User: An isoleucine in a loop of the ribosome maturation factor RimM, from Bacteroidales, is ringed by side chains of this 83-residue minibinder.

Target: MIKPQEVIKIGKVTKTHGVSGELSCIFINDIFGDDDAPYLVADIDGIFVPFFIEEYRFKSDVTALIKFEDIDDTDSAKLLLGRELYFPVKYITDSEPLNYGEGILGYKIYSAEKLIGTIEGVDDSTANVLFSVITESGEELLIPAVDDFVETIDDEKKEILMNLPEGLLDI

Starting binder: MSERTRRLMEELRRKLGIEDDIELVLVVDFVREVMEEIPNASEEEIEEEARKIAKEYVENGGSLSEEEYFMIIKEATKLMKAQ

Structure prediction before any mutation:
Amino acid sequence: MIKPQEVIKIGKVTKTHGVSGELSCIFINDIFGDDDAPYLVADIDGIFVPFFIEEYRFKSDVTALIKFEDIDDTDSAKLLLGRELYFPVKYITDSEPLNYGEGILGYKIYSAEKLIGTIEGVDDSTANVLFSVITESGEELLIPAVDDFVETIDDEKKEILMNLPEGLLDI
Amino acid sequence: MSERTRRLMEELRRKLGIEDDIELVLVVDFVREVMEEIPNASEEEIEEEARKIAKEYVENGGSLSEEEYFMIIKEATKLMKAQ
Repeated sequence: MIKPQEVIKIGKVTKTHGVSGELSCIFINDIFGDDDAPYLVADIDGIFVPFFIEEYRFKSDVTALIKFEDIDDTDSAKLLLGRELYFPVKYITDSEPLNYGEGILGYKIYSAEKLIGTIEGVDDSTANVLFSVITESGEELLIPAVDDFVETIDDEKKEILMNLPEGLLDI
Repeated sequence: MSERTRRLMEELRRKLGIEDDIELVLVVDFVREVMEEIPNASEEEIEEEARKIAKEYVENGGSLSEEEYFMIIKEATKLMKAQ
């Protein structure tokens, strides 16, 4: 099913809105507003479950009203109350693709002067290329290979300094 | 997310020790609401609104207890009004 490395935390469902299933949600980053995905993912008791978006509108720079498919009344909307929301990383595409060489495996990624991990794989099966980054603890992070996340690339040291969104590092 | 919101999150993280980003955004959203609705509020008015909002967040699936929300909201609002 959906694996933790395939999603990035973006927010939380905070309350129901109206009687037709709309939910008020808060967000910790701009990923949802900057990128389009057909669904968001909720953490339901440790299981990542997709919910397809019918429509949404922003209420502020950190809140939106979202209507999900098959969530059509207050009772079904209440099942999502308090759940953390995640965005599938494969749909993060609002920036230009990173121009990287074939020898990128083994590069170390740093963010905020902290070592995040080492690139051990590249998933280029779609136009939305992902780096498979293995942390020192052995966990896998899927990091979109997009220019907007990159501050510098040092090919001599095999290091990449990135500005990663907050939700990516907290999974 | 506006630069003002990001600065507020970082200030609250630093001064109140809140490390979870979801909780930071919840607090920022609440402080903004209080400052817009009762801009020259007395300490008693801030406490009354904080208790009301803390109950609402818990009823709507908030992750902290009502007392925890209340104390955080109260301190954050006082901190921001002192500036």

How do they meet?

Model: That isoleucine is target I28, touched by binder M1, D21, I22 and V25. Binder helix 2 lies across target I26 and I28, the N-terminus hydrogen-bonds to target D30 and D61, and helix 3 reaches target K15. All structures here are model-generated, and the binding effects are predicted from them, not measured.

User: What does I22W/D29L do to the binder?

Model: It ranks far lower, with no reliable pose. Binder I22 rests against target G11, K12 and I28, where tryptophan may be too bulky, while D29 only grazes target V62 and T63. Either mutation could be responsible.

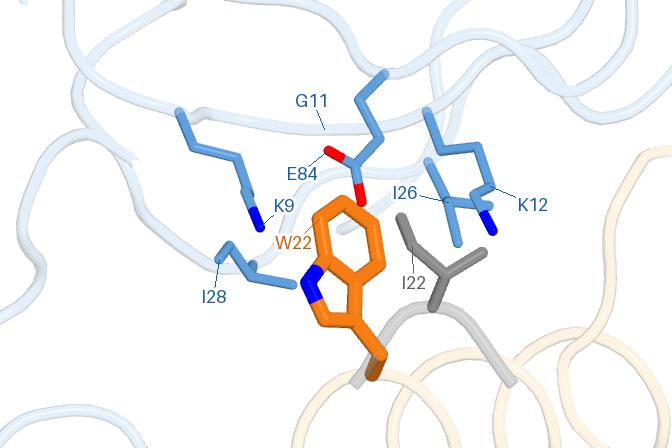
I22W near target G11, K12 and I28, with the old side chain gray, the new orange and target residues blue. Here and below, any dashes link polar atoms that lie close in one sampled model; a bond that most other predictions lack is treated as absent in the text.

User: And M1L/L26H/N60F?

Model: This design is predicted to weaken binding. Binder L1 keeps methionine's contacts, and H26 touches target T14 as well as I26. However, F60 lacks asparagine's contact with target K15, and binder E56 loses its salt bridge to that lysine, which may explain the drop.

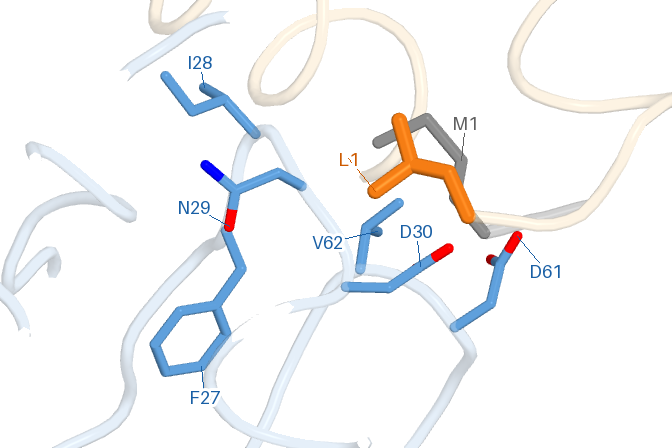
M1L beside target I28, D30 and V62.

User: How about M9K/S65P?

Model: That is a predicted gain, and becomes the current lead. Binder M9 has no steady partner, whereas lysine forms a salt bridge with target E166, plausibly helping. Loop position 65 stays off the interface. Elsewhere, binder Y57 gains a hydrogen bond to target K12 and contact with T14, while binder E56 releases target K15.

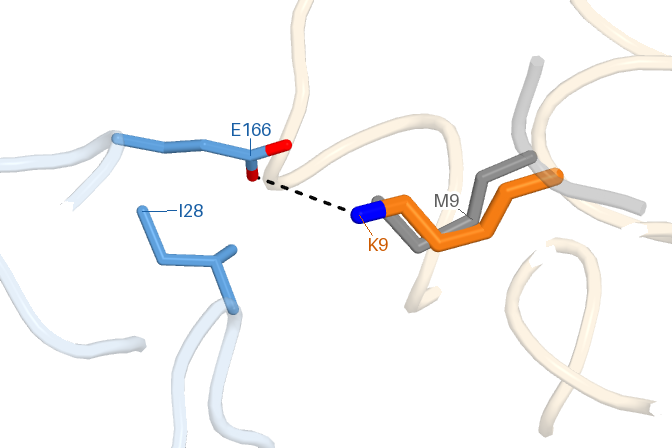
M9K with target I28 and E166.

User: What if M1T/D21N/E33N is added?

Model: It is much less likely to bind, by the model, and no dependable pose emerges. Neutralizing binder D21 should ease repulsion from target E166 and D170. But the design also gives up binder E33's salt bridge to target K15, and the methionine covering target I28 and V62.

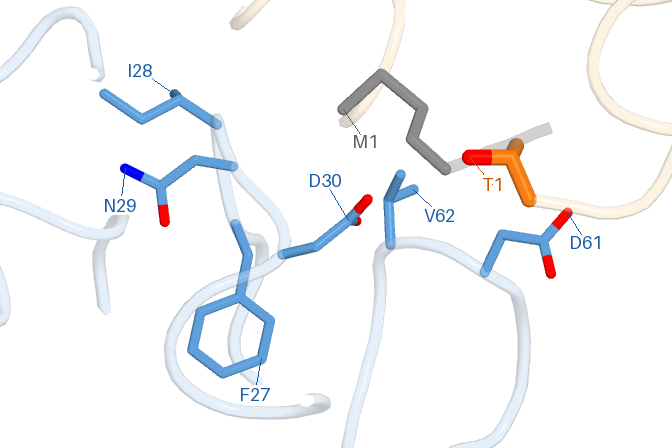
M1T near target I28, D30 and V62.

User: What comes of S2N/D29Y?

Model: A large predicted loss, with the binder's placement uncertain. In the current lead, S2 hydrogen-bonds to target D61 and D29 lies against target I26. Asparagine might disturb the former, or tyrosine might crowd the latter.

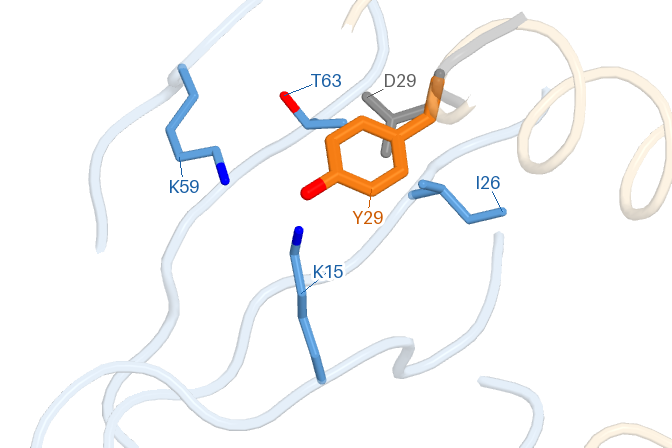
D29Y laid onto the earlier pose, near target K15, I26 and T63.

User: Suppose helix 2 takes I22Y/V25W.

Model: It ranks far lower and finds no convincing pose. Binder I22 nestles among target K9, G11, K12, I28 and E84, while V25 meets target I26, I28 and V62. This closely packed patch probably cannot accommodate both aromatic rings.

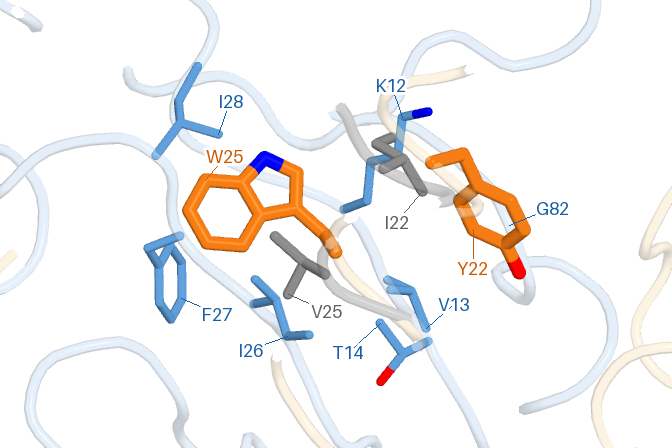
I22Y/V25W near target K12, I26 and I28.

User: And N60W/G61E?

Model: Predicted binding weakens sharply. Binder N60 hydrogen-bonds to the backbone of target T14 and G82 and touches L81; tryptophan instead leans on target K15. Binder E61 adds a salt bridge to target K12, where glycine hardly reaches, but binder Y57 leaves target T14. The new charge pair apparently cannot compensate.

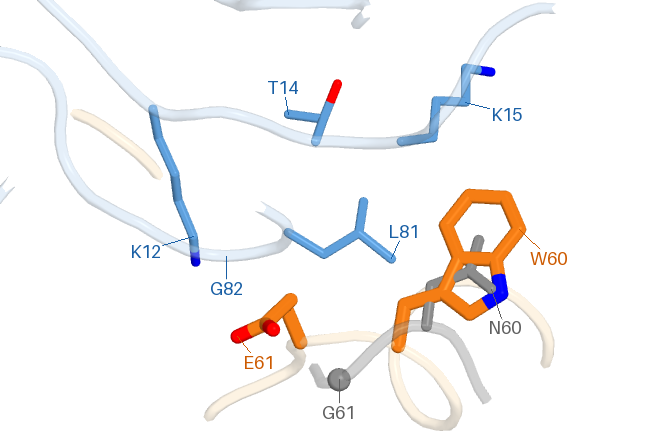
N60W/G61E near target K12, T14 and K15, with the old binder laid onto the new pose.

User: How does L26I/Y57K fare?

Model: It ranks far below the current lead. Binder position 26 still touches target I26, but K57 loses tyrosine's contacts with target K12 and T14, perhaps repelled by that lysine. Binder N60 also slips from target T14 and L81.

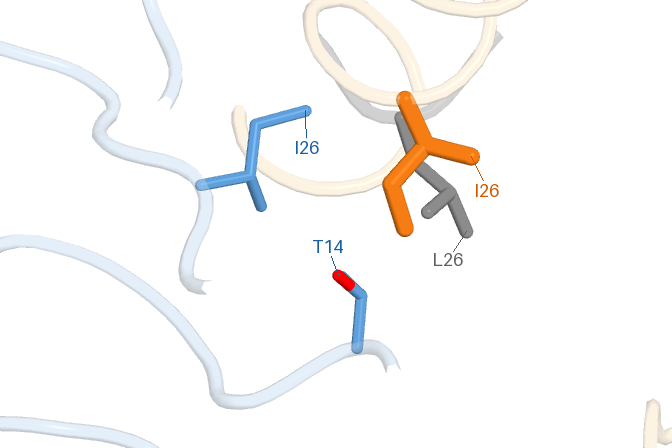
L26I beside target T14 and I26.

User: What about D21E/R32M/Y57L?

Model: By the model, this is less likely to bind. Binder E21 stays against target I28 without aspartate's close approach to like charges. However, M32 drops arginine's salt bridge to target D61, and L57 reaches neither target K12 nor T14. These losses may outweigh the relief.

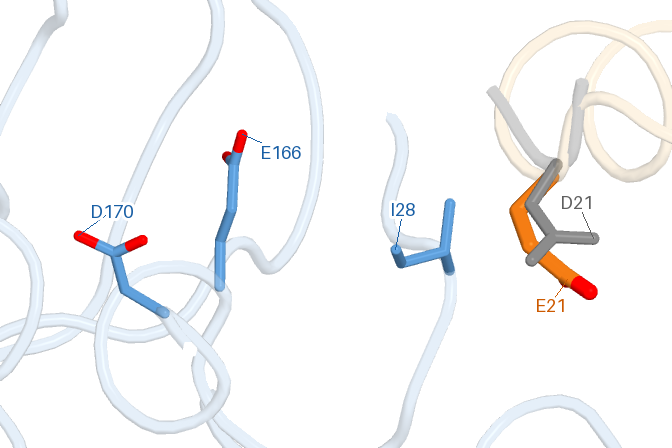
D21E with target I28, E166 and D170.

User: And R32T/Y57F?

Model: The result is a predicted loss. Binder T32 cannot pair with target D61, and F57 holds neither of tyrosine's contacts despite keeping the ring. The hydroxyl's bond to target K12 may position that ring, though the paired mutation leaves this unproven.

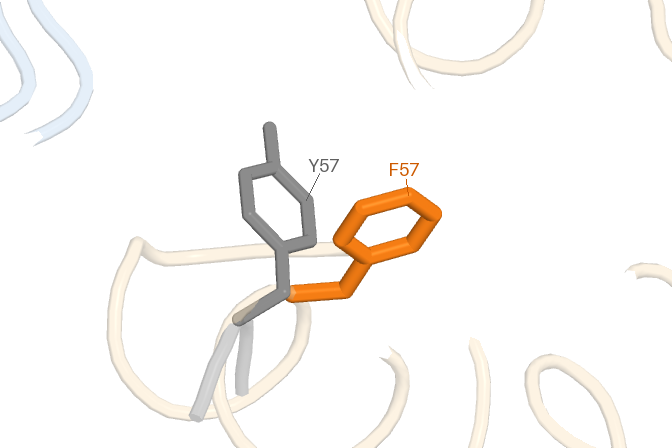
Y57F with the old binder laid onto the new pose and no target residue close enough to draw.

User: What happens with S2F/D29N/R32H?

Model: It is predicted to weaken binding greatly. Binder F2 keeps the backbone hydrogen bond to target D61 but loses serine's side-chain bond. Binder N29 leaves target I26 and just brushes T63. The salt bridges from binder 32 to target D61 and binder R6 to target D30 also vanish, suggesting a looser hold on those loops.

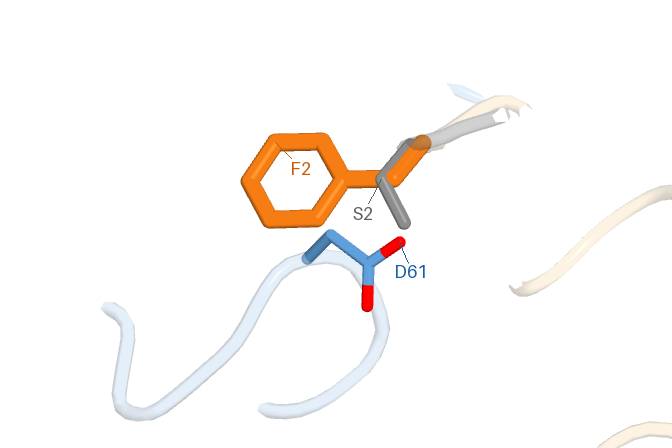
S2F beside target D61.

User: How about K9S/L26A/N60S?

Model: The ranking falls steeply. Binder S9 cannot reach target E166, and A26 scarcely meets target I26, which binder V25 also leaves. Binder S60 preserves asparagine's hydrogen bonds but loses target L81. The shorter side chains probably sacrifice too much contact, despite new polar links elsewhere.

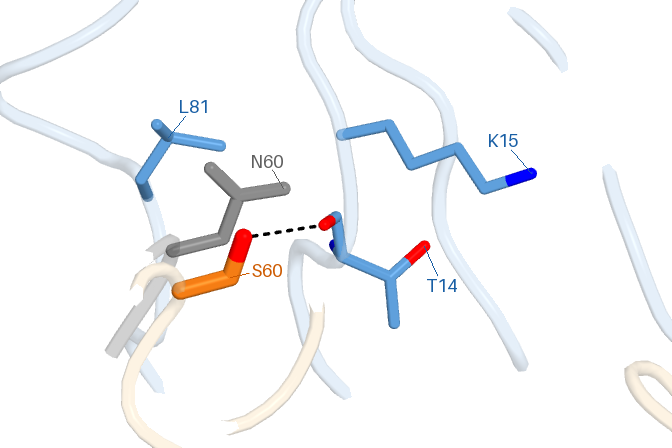
N60S near target T14, K15 and L81.

User: And K9A/I22N/D29N?

Model: Binding is far less likely, by the model, which settles on no pose. Alanine removes the binder's charge pair with target E166, N22 puts a polar amide where isoleucine meets target G11 and I28, and N29 removes a charge beside target I26. Their separate effects are unresolved.

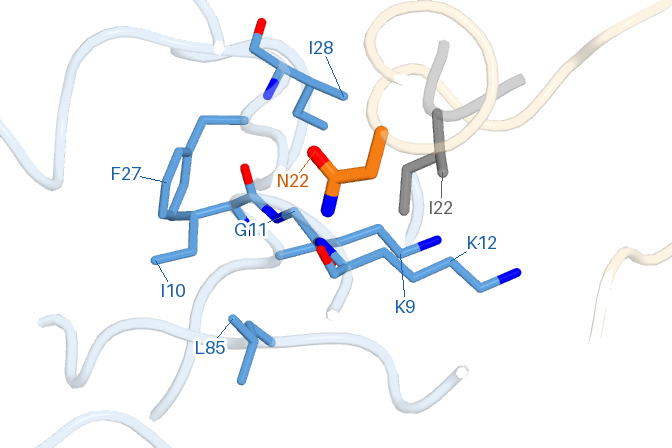
I22N laid onto the earlier pose, near target G11, K12 and I28.

User: What does L26K/E33D/Y57Q give?

Model: A large predicted loss. Binder K26 still lies against target I26, though it brings charge to a nonpolar contact. The shorter D33 loses the salt bridge to target K15, and Q57 lacks tyrosine's hold on target K12 and T14.

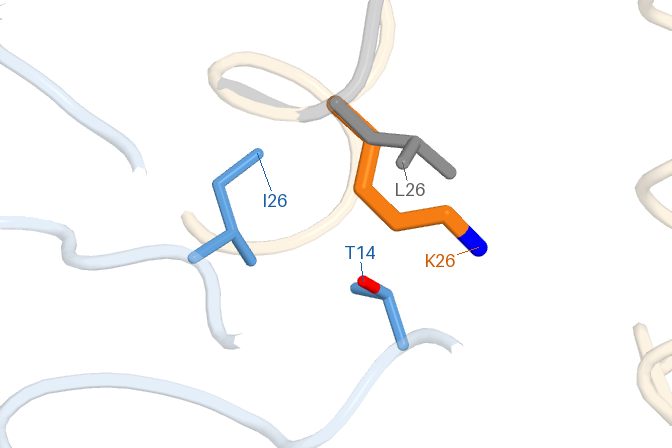
L26K near target T14 and I26, with the old binder laid onto the new pose.

User: And L8F/R32N/S63E?

Model: This is predicted to strengthen binding greatly, and becomes the current lead. Binder positions 8 and 63 have no steady target contact before or after. Binder N32 gives up the salt bridge to target D61 and only skims S60 and V62. Helix 2 appears to resettle: binder V25 trades target V62 for F27, binder V28 meets target V62, and binder D29 hydrogen-bonds to target T63. Binder M1 leaves target I28 and V62. The repacking may help, but the contacts don't show which mutation drives it.

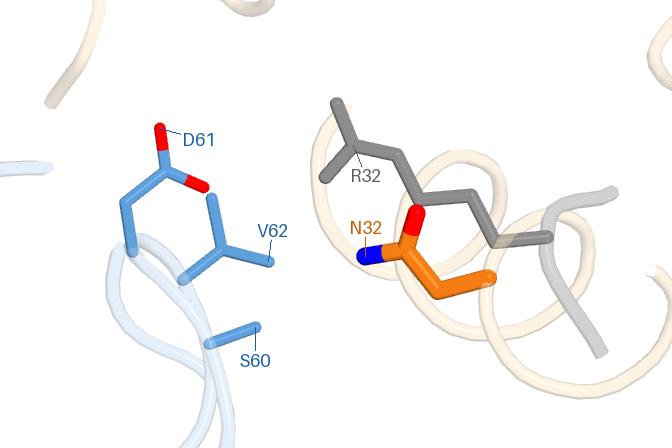
R32N near target S60, D61 and V62.

User: What about K9P/N32Q on that design?

Model: It ranks much lower. Binder Q32, like asparagine, hardly contacts the target. Binder P9 loses the salt bridge to target E166 and may distort helix 1, which would fit binder S2 releasing target D61. Binder D21 also leaves target I28.

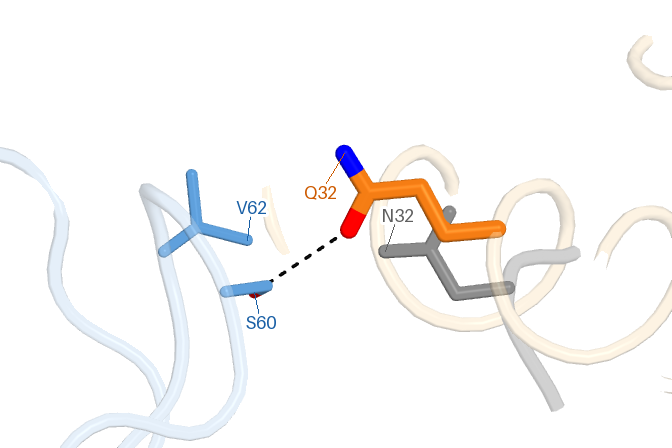
N32Q near target S60 and V62.

User: Which design is best overall, and what does this target want?

Model: The best carries L8F/M9K/R32N/S63E/S65P and ranks far above the start, with a confidently modelled interface.

Final binder: MSERTRRFKEELRRKLGIEDDIELVLVVDFVNEVMEEIPNASEEEIEEEARKIAKEYVENGGELPEEEYFMIIKEATKLMKAQ

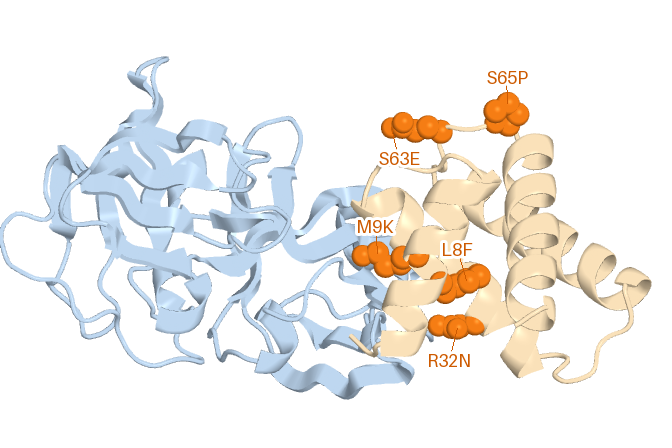
The final complex, with the target pale blue, the binder pale orange and changed side chains as orange spheres.

The predictions favor medium-sized aliphatic side chains at binder 22, 25 and 26, covering target G11, I26, F27 and I28, with binder V28 against target V62. Around that core they favor complementary charges: binder K9 with target E166, binder R6 with target D30, and binder E33 with target K15. The favored polar residues are binder S2 and T5 at target D61, binder D29 at target T63, binder Y57 at target K12 and T14, and binder N60 beside target L81. Binder 32 needs no salt bridge in the best design.

They disfavor aromatics or asparagine at binder 22, proline in helix 1, and the replacements tried for binder K9, L26, D29, Y57 and N60. Because every design changes several residues together, these single-position preferences remain inferences.